The starting design is a nanobody set against a CRM domain-containing protein from Treponema. No experiment stands behind what follows: every structure and binding effect is a computational prediction.

Target: MIELTSKQRKILERHAQPLNPLAQIGKERFNEEQAAQISRLLDEHELVKVRYNIVRNMAEGENATDLKRELDKLIEQYTNSTHVRTIGNVAVFYRAAKEPENRKFEKELSKA

Starting nanobody: QVQLQESGGGLVQAGGSLRLSCAASGSIIGGPFAGWYRQAPGKQREFVAISYRTIKAYAGSVKGRFTISRDNAKNTVYLQMNSLEPEDTAVYYCNVFRGSRDYWGQGTQVTVSA

This is the structural model for those sequences.
Amino acid sequence: MIELTSKQRKILERHAQPLNPLAQIGKERFNEEQAAQISRLLDEHELVKVRYNIVRNMAEGENATDLKRELDKLIEQYTNSTHVRTIGNVAVFYRAAKEPENRKFEKELSKA
Amino acid sequence: QVQLQESGGGLVQAGGSLRLSCAASGSIIGGPFAGWYRQAPGKQREFVAISYRTIKAYAGSVKGRFTISRDNAKNTVYLQMNSLEPEDTAVYYCNVFRGSRDYWGQGTQVTVSA
């Protein structure tokens, strides 16, 4: 996973704004199958929104904010991506494509 | 405050086994998120294993050989490492995520000789 500067994060946030979520964490808590799905989406799109549908799965005593932060970290670490932001129940993750010729954001991020 | 102390590292021959331990102290509540990372010379720190609530996840390079477990009564996290290879040589770090903060141990050296 790579660290992003504040300016690089703002650039990715701007690009992420019009995107629709392509994955969700919901009925079944995060697992290997969901990690593989998110990783494939990152390979294809580099910038992926994930919807957290966590209210249905919260146990008594759980804090929604803490659970989202745990999911942010879990997804980031398991997929080797960078968490860009979470607003409400939607989190954004970034991972540059493996092949340099497929990277959509690298030039703009390098100028930041 | 959470403080972490790792133990169980050492020198072992290829094919051998080691069990790493990480005792957490301070607060009586360990976070639901604990894990192991490693850093080989000249490389970046990399993910090895995570225990999150009931879920366990492993890096592909160690899956099937390493097992993470927790003993909540002792506030301790373990990493059982079997079928060790020279490529597993690294400093192994324990990590706990609690209250939206990461806590790291000092690391324990694991050296696997051919």

Residues are numbered sequentially along each chain, not by an antibody scheme. The binder lies mainly along the target's helical stretch from Arg69 to Tyr78. Its Phe33, Ile50, Tyr52 and Phe97 make nonpolar contacts there, while its Arg53, Lys63 and Asp102 form salt bridges. Each variant swaps residues in the template, the best binder so far.

Problem. Arg53 in CDR2 forms salt bridges with the target's Glu62 and Glu70 but lies near its like-charged Arg29. Is Arg53 to Pro predicted to strengthen or weaken binding?

Solution. It is predicted to weaken it, and the binder has no reliable placement. Proline removes the charge and constrains the backbone, which probably costs more than escaping Arg29 saves.

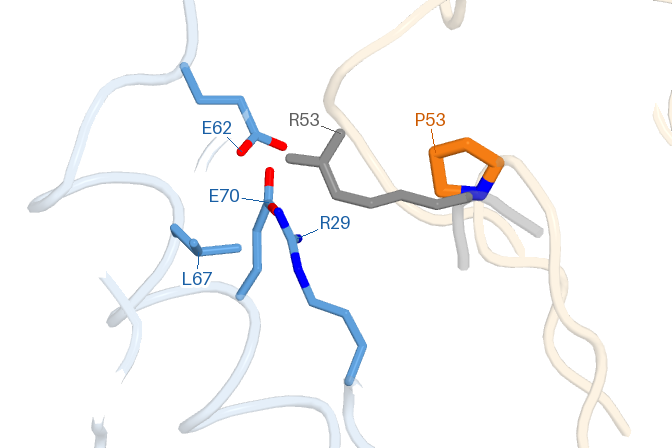
Arg53 to Pro, laid onto the earlier pose near target Arg29, Glu62 and Glu70, with the old side chain gray, the new one orange and target residues blue. Each close-up shows one of several predicted models, with close polar atoms joined by dashes; a bond that most other predictions lack is treated as absent in the text.

Problem. Tyr52 in CDR2 rests against the target's Glu70 and Leu74. Is Tyr52 to Ala likely to make the binder stickier?

Solution. No, it is likely less sticky, and its pose is uncertain. A methyl group presumably leaves much of the ring's space empty.

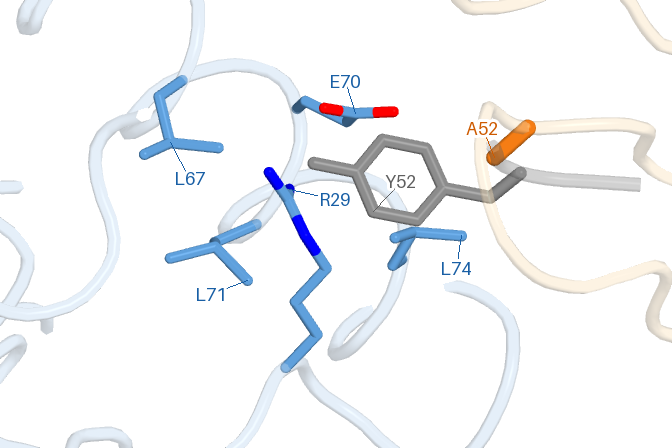
Tyr52 to Ala, with target Leu67, Glu70, Leu71 and Leu74.

Problem. Arg53 pairs with the target's Glu62 and Glu70, and Ala57 in CDR2 touches its Tyr78. Can a variant with Arg53 to Leu and Ala57 to Ser out-bind the template?

Solution. No, it is predicted to fall short, with no dependable pose. Leucine cannot form salt bridges and serine makes a nonpolar contact more polar, so either could be responsible.

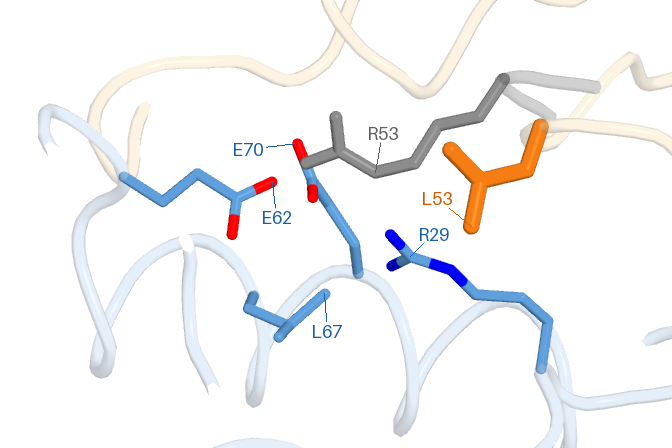
Arg53 to Leu, with target Arg29, Glu62 and Glu70.

Problem. Asp102 in CDR3 forms a salt bridge with the target's Lys73. Is Asp102 to Gln predicted to strengthen or weaken binding?

Solution. The prediction is weaker binding and an unsettled pose. Glutamine can hydrogen-bond but is neutral, suggesting that the negative charge matters here.

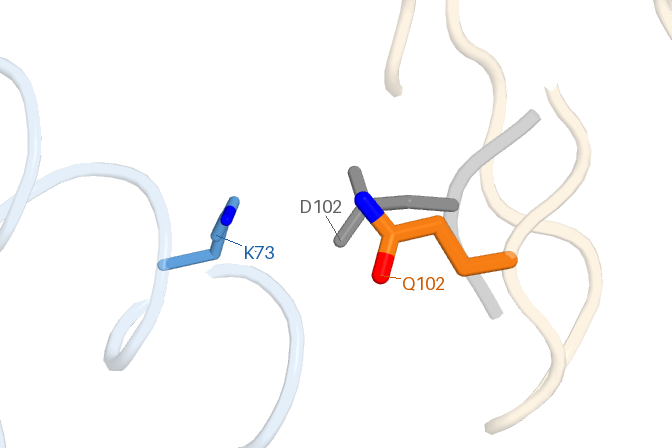
Asp102 to Gln, with target Lys73.

Problem. Phe97 in CDR3 lies across the target's Arg69, Glu70 and Lys73. Is Phe97 to Asp likely to make the binder stickier?

Solution. No, it is likely less sticky, and no convincing pose emerges. The ring probably covers the carbon stems of these charged residues. Aspartate offers little such surface and may repel Glu70.

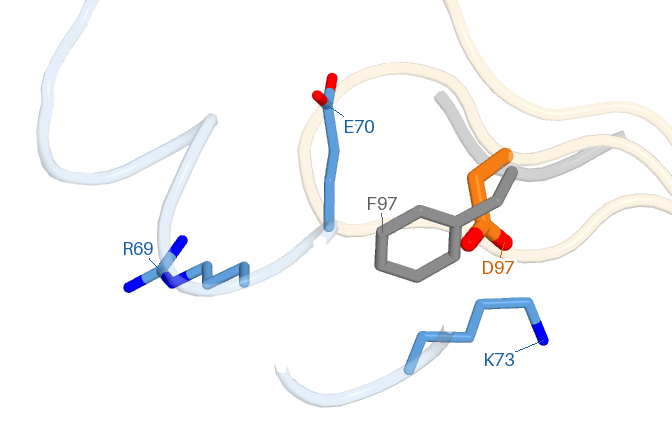
Phe97 to Asp, laid onto the earlier pose beside target Arg69, Glu70 and Lys73.

Problem. Ala57 touches the target's Tyr78. Can the Ala57 to Leu variant out-bind the template?

Solution. Yes, it is predicted to, and it becomes the template. Leu57 keeps the contact with Tyr78 and probably covers more of the ring. That appears to outweigh a lost hydrogen bond between the binder's Tyr37 and the target's Gln77.

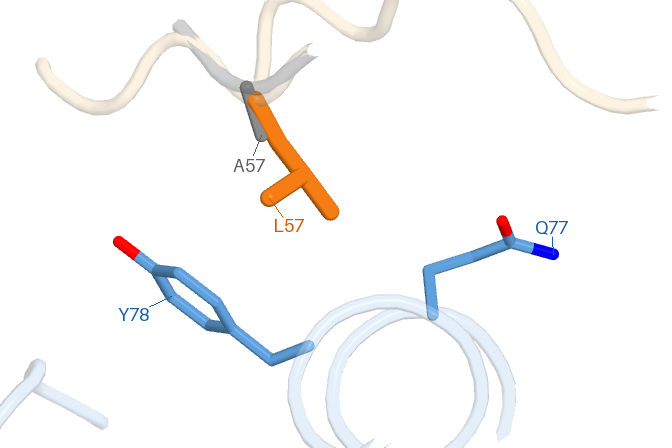
Ala57 to Leu, with the old binder laid onto the new pose near target Gln77 and Tyr78.

Problem. Tyr52 now hydrogen-bonds to the target's Glu70 while leaning on Glu70 and Leu74. Is Tyr52 to Arg predicted to strengthen or weaken binding?

Solution. It is predicted to weaken it greatly, leaving the pose in doubt. Although glutamates are nearby, a positive charge probably sits poorly against Leu74 and next to the binder's own Arg53.

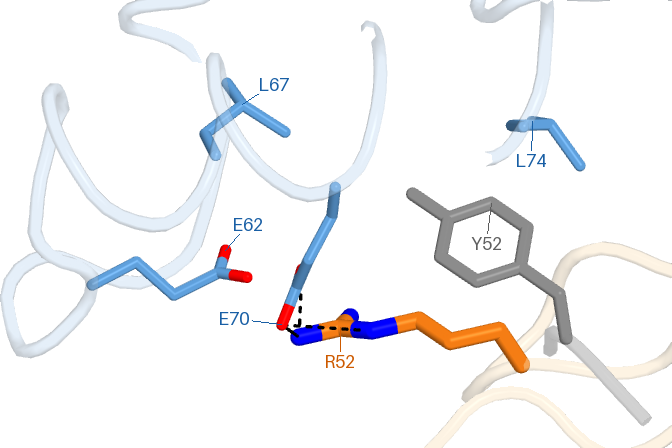
Tyr52 to Arg, with target Glu62, Leu67, Glu70 and Leu74.

Problem. Gly99 in CDR3 only grazes the target's Asp66. Is Gly99 to His likely to make the binder stickier?

Solution. Yes, it is likely stickier, and His99 joins the template. The new side chain hydrogen-bonds to Asp66, plausibly helping by supplying a donor where glycine had no side chain.

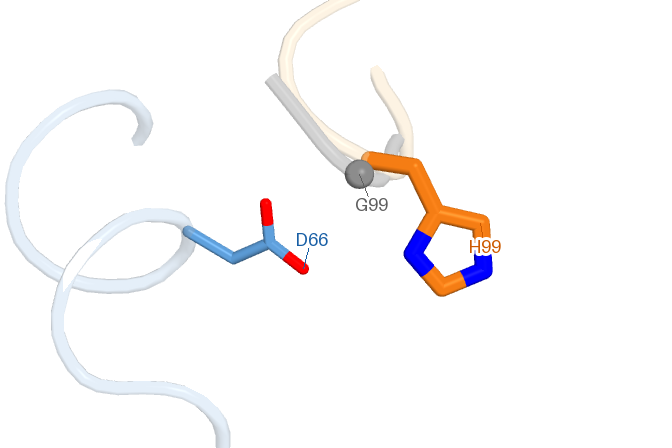
Gly99 to His, with target Asp66.

Problem. Tyr52 contacts the target's Leu74 and hydrogen-bonds to its Glu70. Can the Tyr52 to Leu variant out-bind the template?

Solution. No, the prediction is roughly a tie, so the template stays. Leucine touches both residues without the hydrogen bond, suggesting that nonpolar bulk can stand in for tyrosine. Elsewhere, the binder's Arg53 reaches target Leu67, Ser100 trades its hydrogen bond from target Asp66 to Arg69, and Asn95 loses its bond to target Lys73.

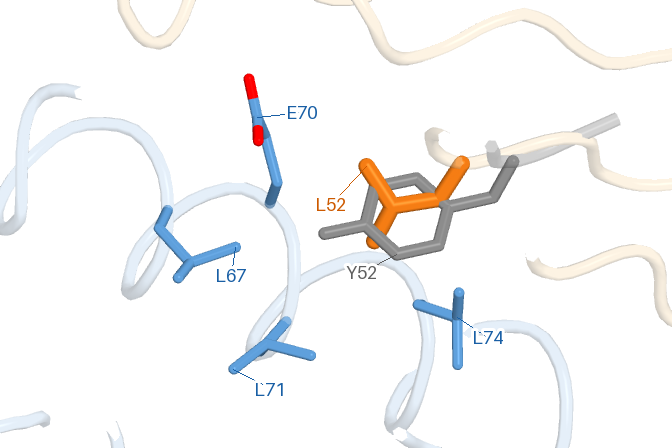
Tyr52 to Leu, with target Leu67, Glu70, Leu71 and Leu74.

Problem. Tyr52 remains against the target's Glu70 and Leu74. Is Tyr52 to Val predicted to strengthen or weaken binding?

Solution. Predicted binding is much weaker. Valine still touches both, but the binder's Phe97 loses target Glu70, and Ser100 loses its bond to target Asp66. Shorter than leucine and branched nearer the backbone, valine probably fills the space poorly.

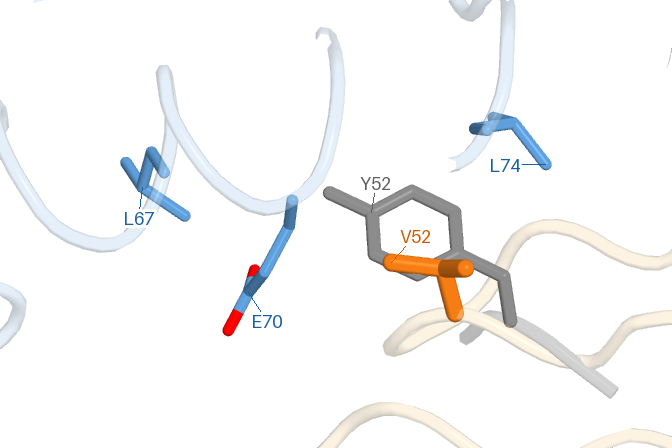
Tyr52 to Val, with target Leu67, Glu70 and Leu74.

Problem. Ile50 in CDR2 meets the target's Leu74 and Gln77, and Asn95 in CDR3 hydrogen-bonds to its Lys73. Are Ile50 to Tyr and Asn95 to Glu together likely to make the binder stickier?

Solution. No, it is likely far less sticky, with no trustworthy pose. Tyrosine may crowd the helix, or glutamate may fit badly despite the nearby lysine. This variant cannot separate the two.

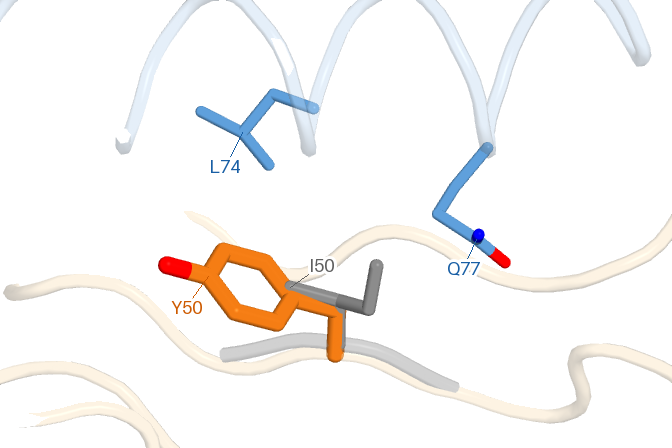
Ile50 to Tyr, laid onto the earlier pose near target Leu74 and Gln77.

Problem. Arg53 pairs with the target's Glu62 and Glu70, Leu57 touches its Leu74 and Tyr78, and Phe97 spans its Arg69, Glu70 and Lys73. Can Arg53 to Lys, Leu57 to Val and Phe97 to Val together out-bind the template?

Solution. No, the variant is predicted to fall far short. Lys53 keeps the Glu62 bridge, loses Glu70 and meets the target's positive Arg29. Val57 trades Leu74 for Gln77, and Val97 keeps its partners with less surface. The binder's Phe33 also leaves target Leu74. Repulsion and thinner packing may both contribute.

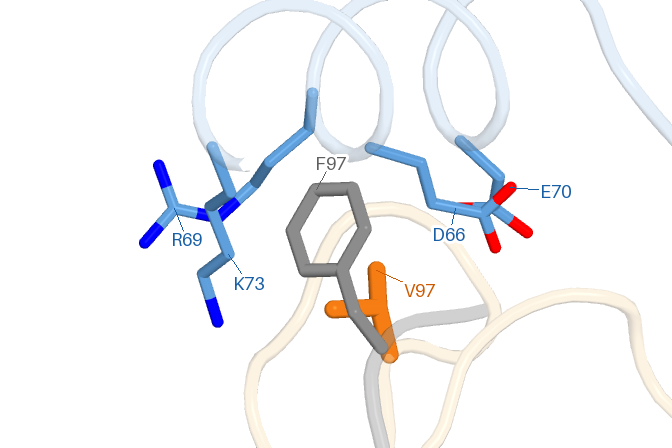
Phe97 to Val, with the old binder laid onto the new pose near target Arg69, Glu70 and Lys73.

Problem. Phe33 in CDR1 covers the target's Lys73 and Leu74, while Tyr52 engages its Glu70 and Leu74. Are Phe33 to Ile and Tyr52 to Asp together predicted to strengthen or weaken binding?

Solution. They are predicted to weaken it. Ile33 keeps its partners and adds Glu70, but Asp52 retains only Leu74. Salt bridges from the binder's Arg53 to target Glu70 and Lys63 to target Glu32 disappear. Aspartate may repel Glu70, though neither swap is isolated.

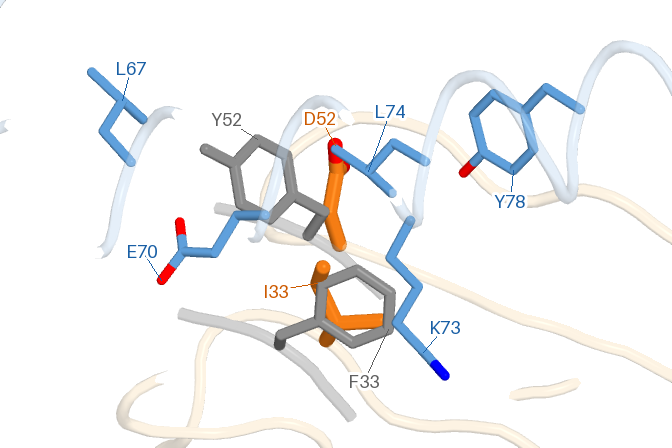
Phe33 to Ile and Tyr52 to Asp, with target Glu70, Lys73 and Leu74.

Problem. Phe33 touches the target's Lys73 and Leu74, and Ile50 its Leu74 and Gln77. Ser100 in CDR3 bonds to its Asp66 and touches its Arg69. Are Phe33 to Leu, Ile50 to Tyr and Ser100 to Trp likely to make the binder stickier?

Solution. No, it is likely much less sticky, and its placement is unreliable. The larger rings may crowd the interface. Both variants carrying Tyr50 fare badly, which casts suspicion on it without proving it responsible.

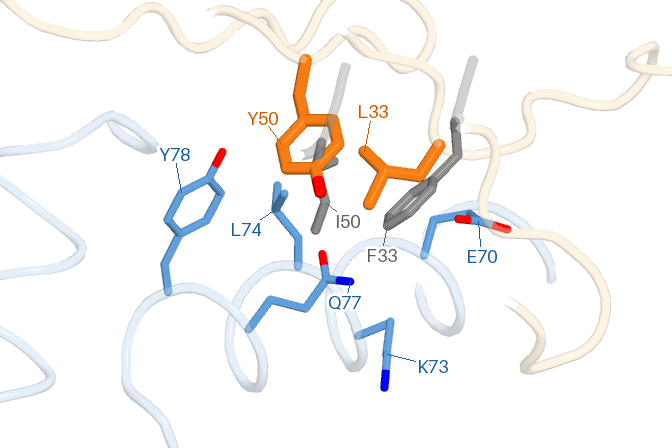
Phe33 to Leu and Ile50 to Tyr, with target Lys73, Leu74 and Gln77.

Problem. In CDR1, Gly31 has no lasting target contact and Pro32 brushes the target's Glu70. Tyr52 still engages its Glu70 and Leu74. Can Gly31 to Phe, Pro32 to Lys and Tyr52 to Leu together out-bind the template?

Solution. Yes, by prediction, and all three carry forward. Leu52 touches Glu70 and Leu74 and adds target Leu71, while the binder's Arg53 reaches target Leu67. Phe31 finds no stable partner, and Lys32 only skims Glu70. Since Leu52 alone tied, the CDR1 swaps probably contribute, perhaps by reshaping the loop.

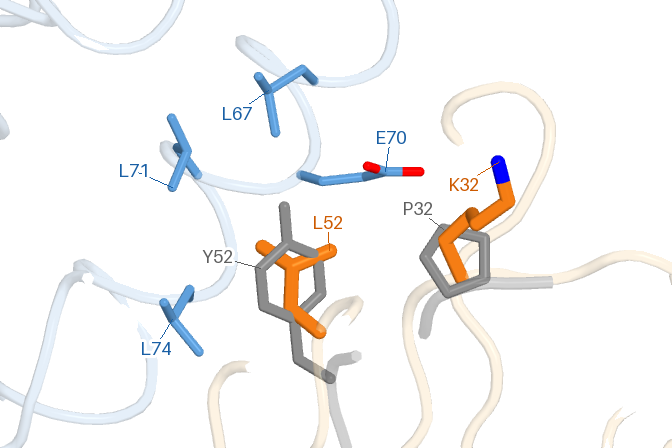
Tyr52 to Leu and Pro32 to Lys, with target Leu67, Glu70, Leu71 and Leu74.

Problem. Leu52 touches the target's Glu70, Leu71 and Leu74, and Leu57 now reaches its Asn31, Glu32, Leu74 and Tyr78. Are Leu52 to Tyr and Leu57 to Val together predicted to strengthen or weaken binding?

Solution. They are predicted to weaken it sharply. Tyr52 regains the Glu70 hydrogen bond but loses Leu71, and Val57 keeps only Tyr78. The binder's Tyr37, Phe47 and Ile50 also lose helix contacts, although its Lys32 gains a salt bridge to target Glu62. Tyrosine served about as well as leucine earlier, so the shorter valine is the likelier cause.

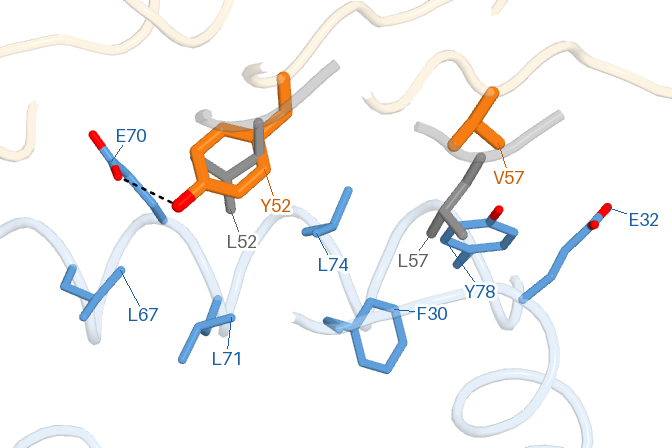
Leu52 to Tyr and Leu57 to Val, with target Glu32, Glu70, Leu71, Leu74 and Tyr78.

Problem. Arg101 in CDR3 makes no persistent target contact. Is Arg101 to Lys likely to make the binder stickier?

Solution. No, binding is likely about unchanged, and the template keeps arginine. Lysine preserves the charge and also stays clear of the target, which probably explains the tie.

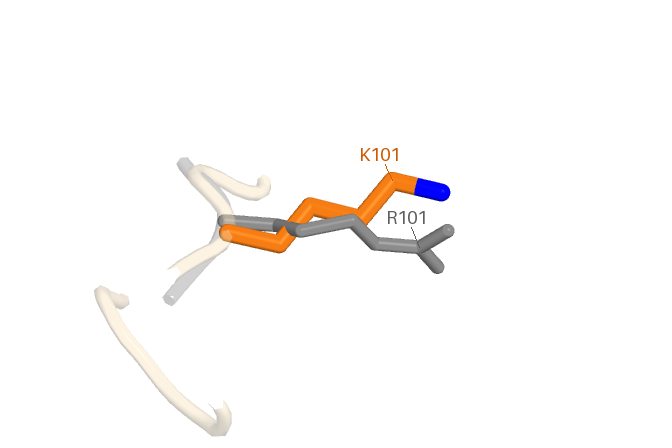
Arg101 to Lys, with no target residue close enough to draw.

Problem. Ile28 and Gly30 in CDR1 have no regular contact with the target. Can Ile28 to Ser and Gly30 to Lys together out-bind the template?

Solution. Yes, the variant is predicted to, and it becomes the template. Neither new residue engages the target. However, the binder's Phe31 now meets target Ala59, the backbone of Phe33 bonds to target Glu70, and Leu52 reaches target Leu67, while Arg53 loses its bridge to target Glu70. The effect seems indirect, perhaps a resettling of CDR1.

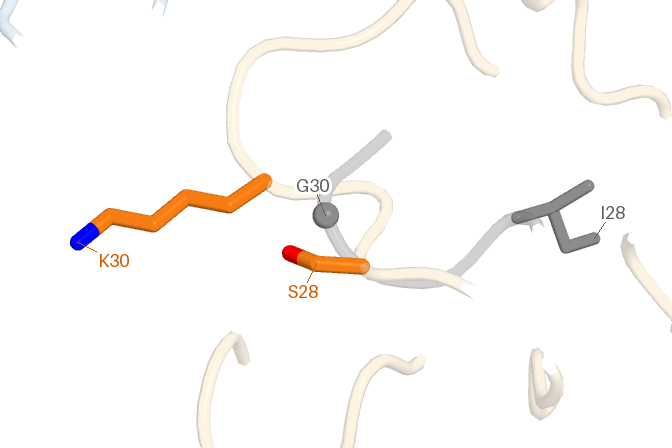
Ile28 to Ser and Gly30 to Lys, with the old binder laid onto the new pose and no target residue close enough to draw.

This last template is the best design overall, with a confidently modelled interface and far stronger predicted binding than the start. It carries Ser28, Lys30, Phe31, Lys32, Leu52, Leu57 and His99.

Final nanobody: QVQLQESGGGLVQAGGSLRLSCAASGSSIKFKFAGWYRQAPGKQREFVAISLRTIKLYAGSVKGRFTISRDNAKNTVYLQMNSLEPEDTAVYYCNVFRHSRDYWGQGTQVTVSA

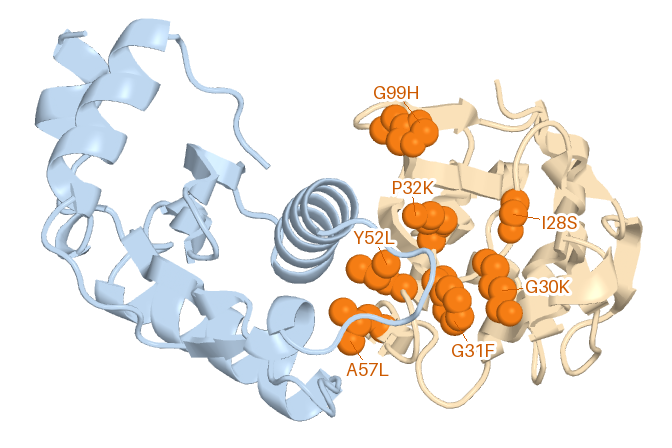
The final complex, with the target pale blue, the binder pale orange and the side chains that differ from the start as orange spheres.

The predictions favor nonpolar coverage of the target's Leu67, Leu71, Leu74 and Tyr78. Binder position 52 suits leucine or tyrosine, and position 57 suits leucine, which finally also reaches the target's Glu32 and Ala35. The binder's Phe33, Ile50 and Phe97 extend that coverage along the helix.

Around this core, the predictions favor complementary charges: the binder's Arg53 with target Glu62, Asp102 with target Lys73, and Lys63 with target Glu32, though Lys63 is never swapped. Histidine at binder position 99 helps when introduced, but its bond to target Asp66 is not among the final contacts. CDR1 swaps can apparently help without touching the target.

The predictions argue against small or charged side chains at binder position 52, aspartate at 97, and removing the charge at 53 or 102. Valine at 57 and tyrosine at 50 also look unfavorable, though both appear only alongside other swaps.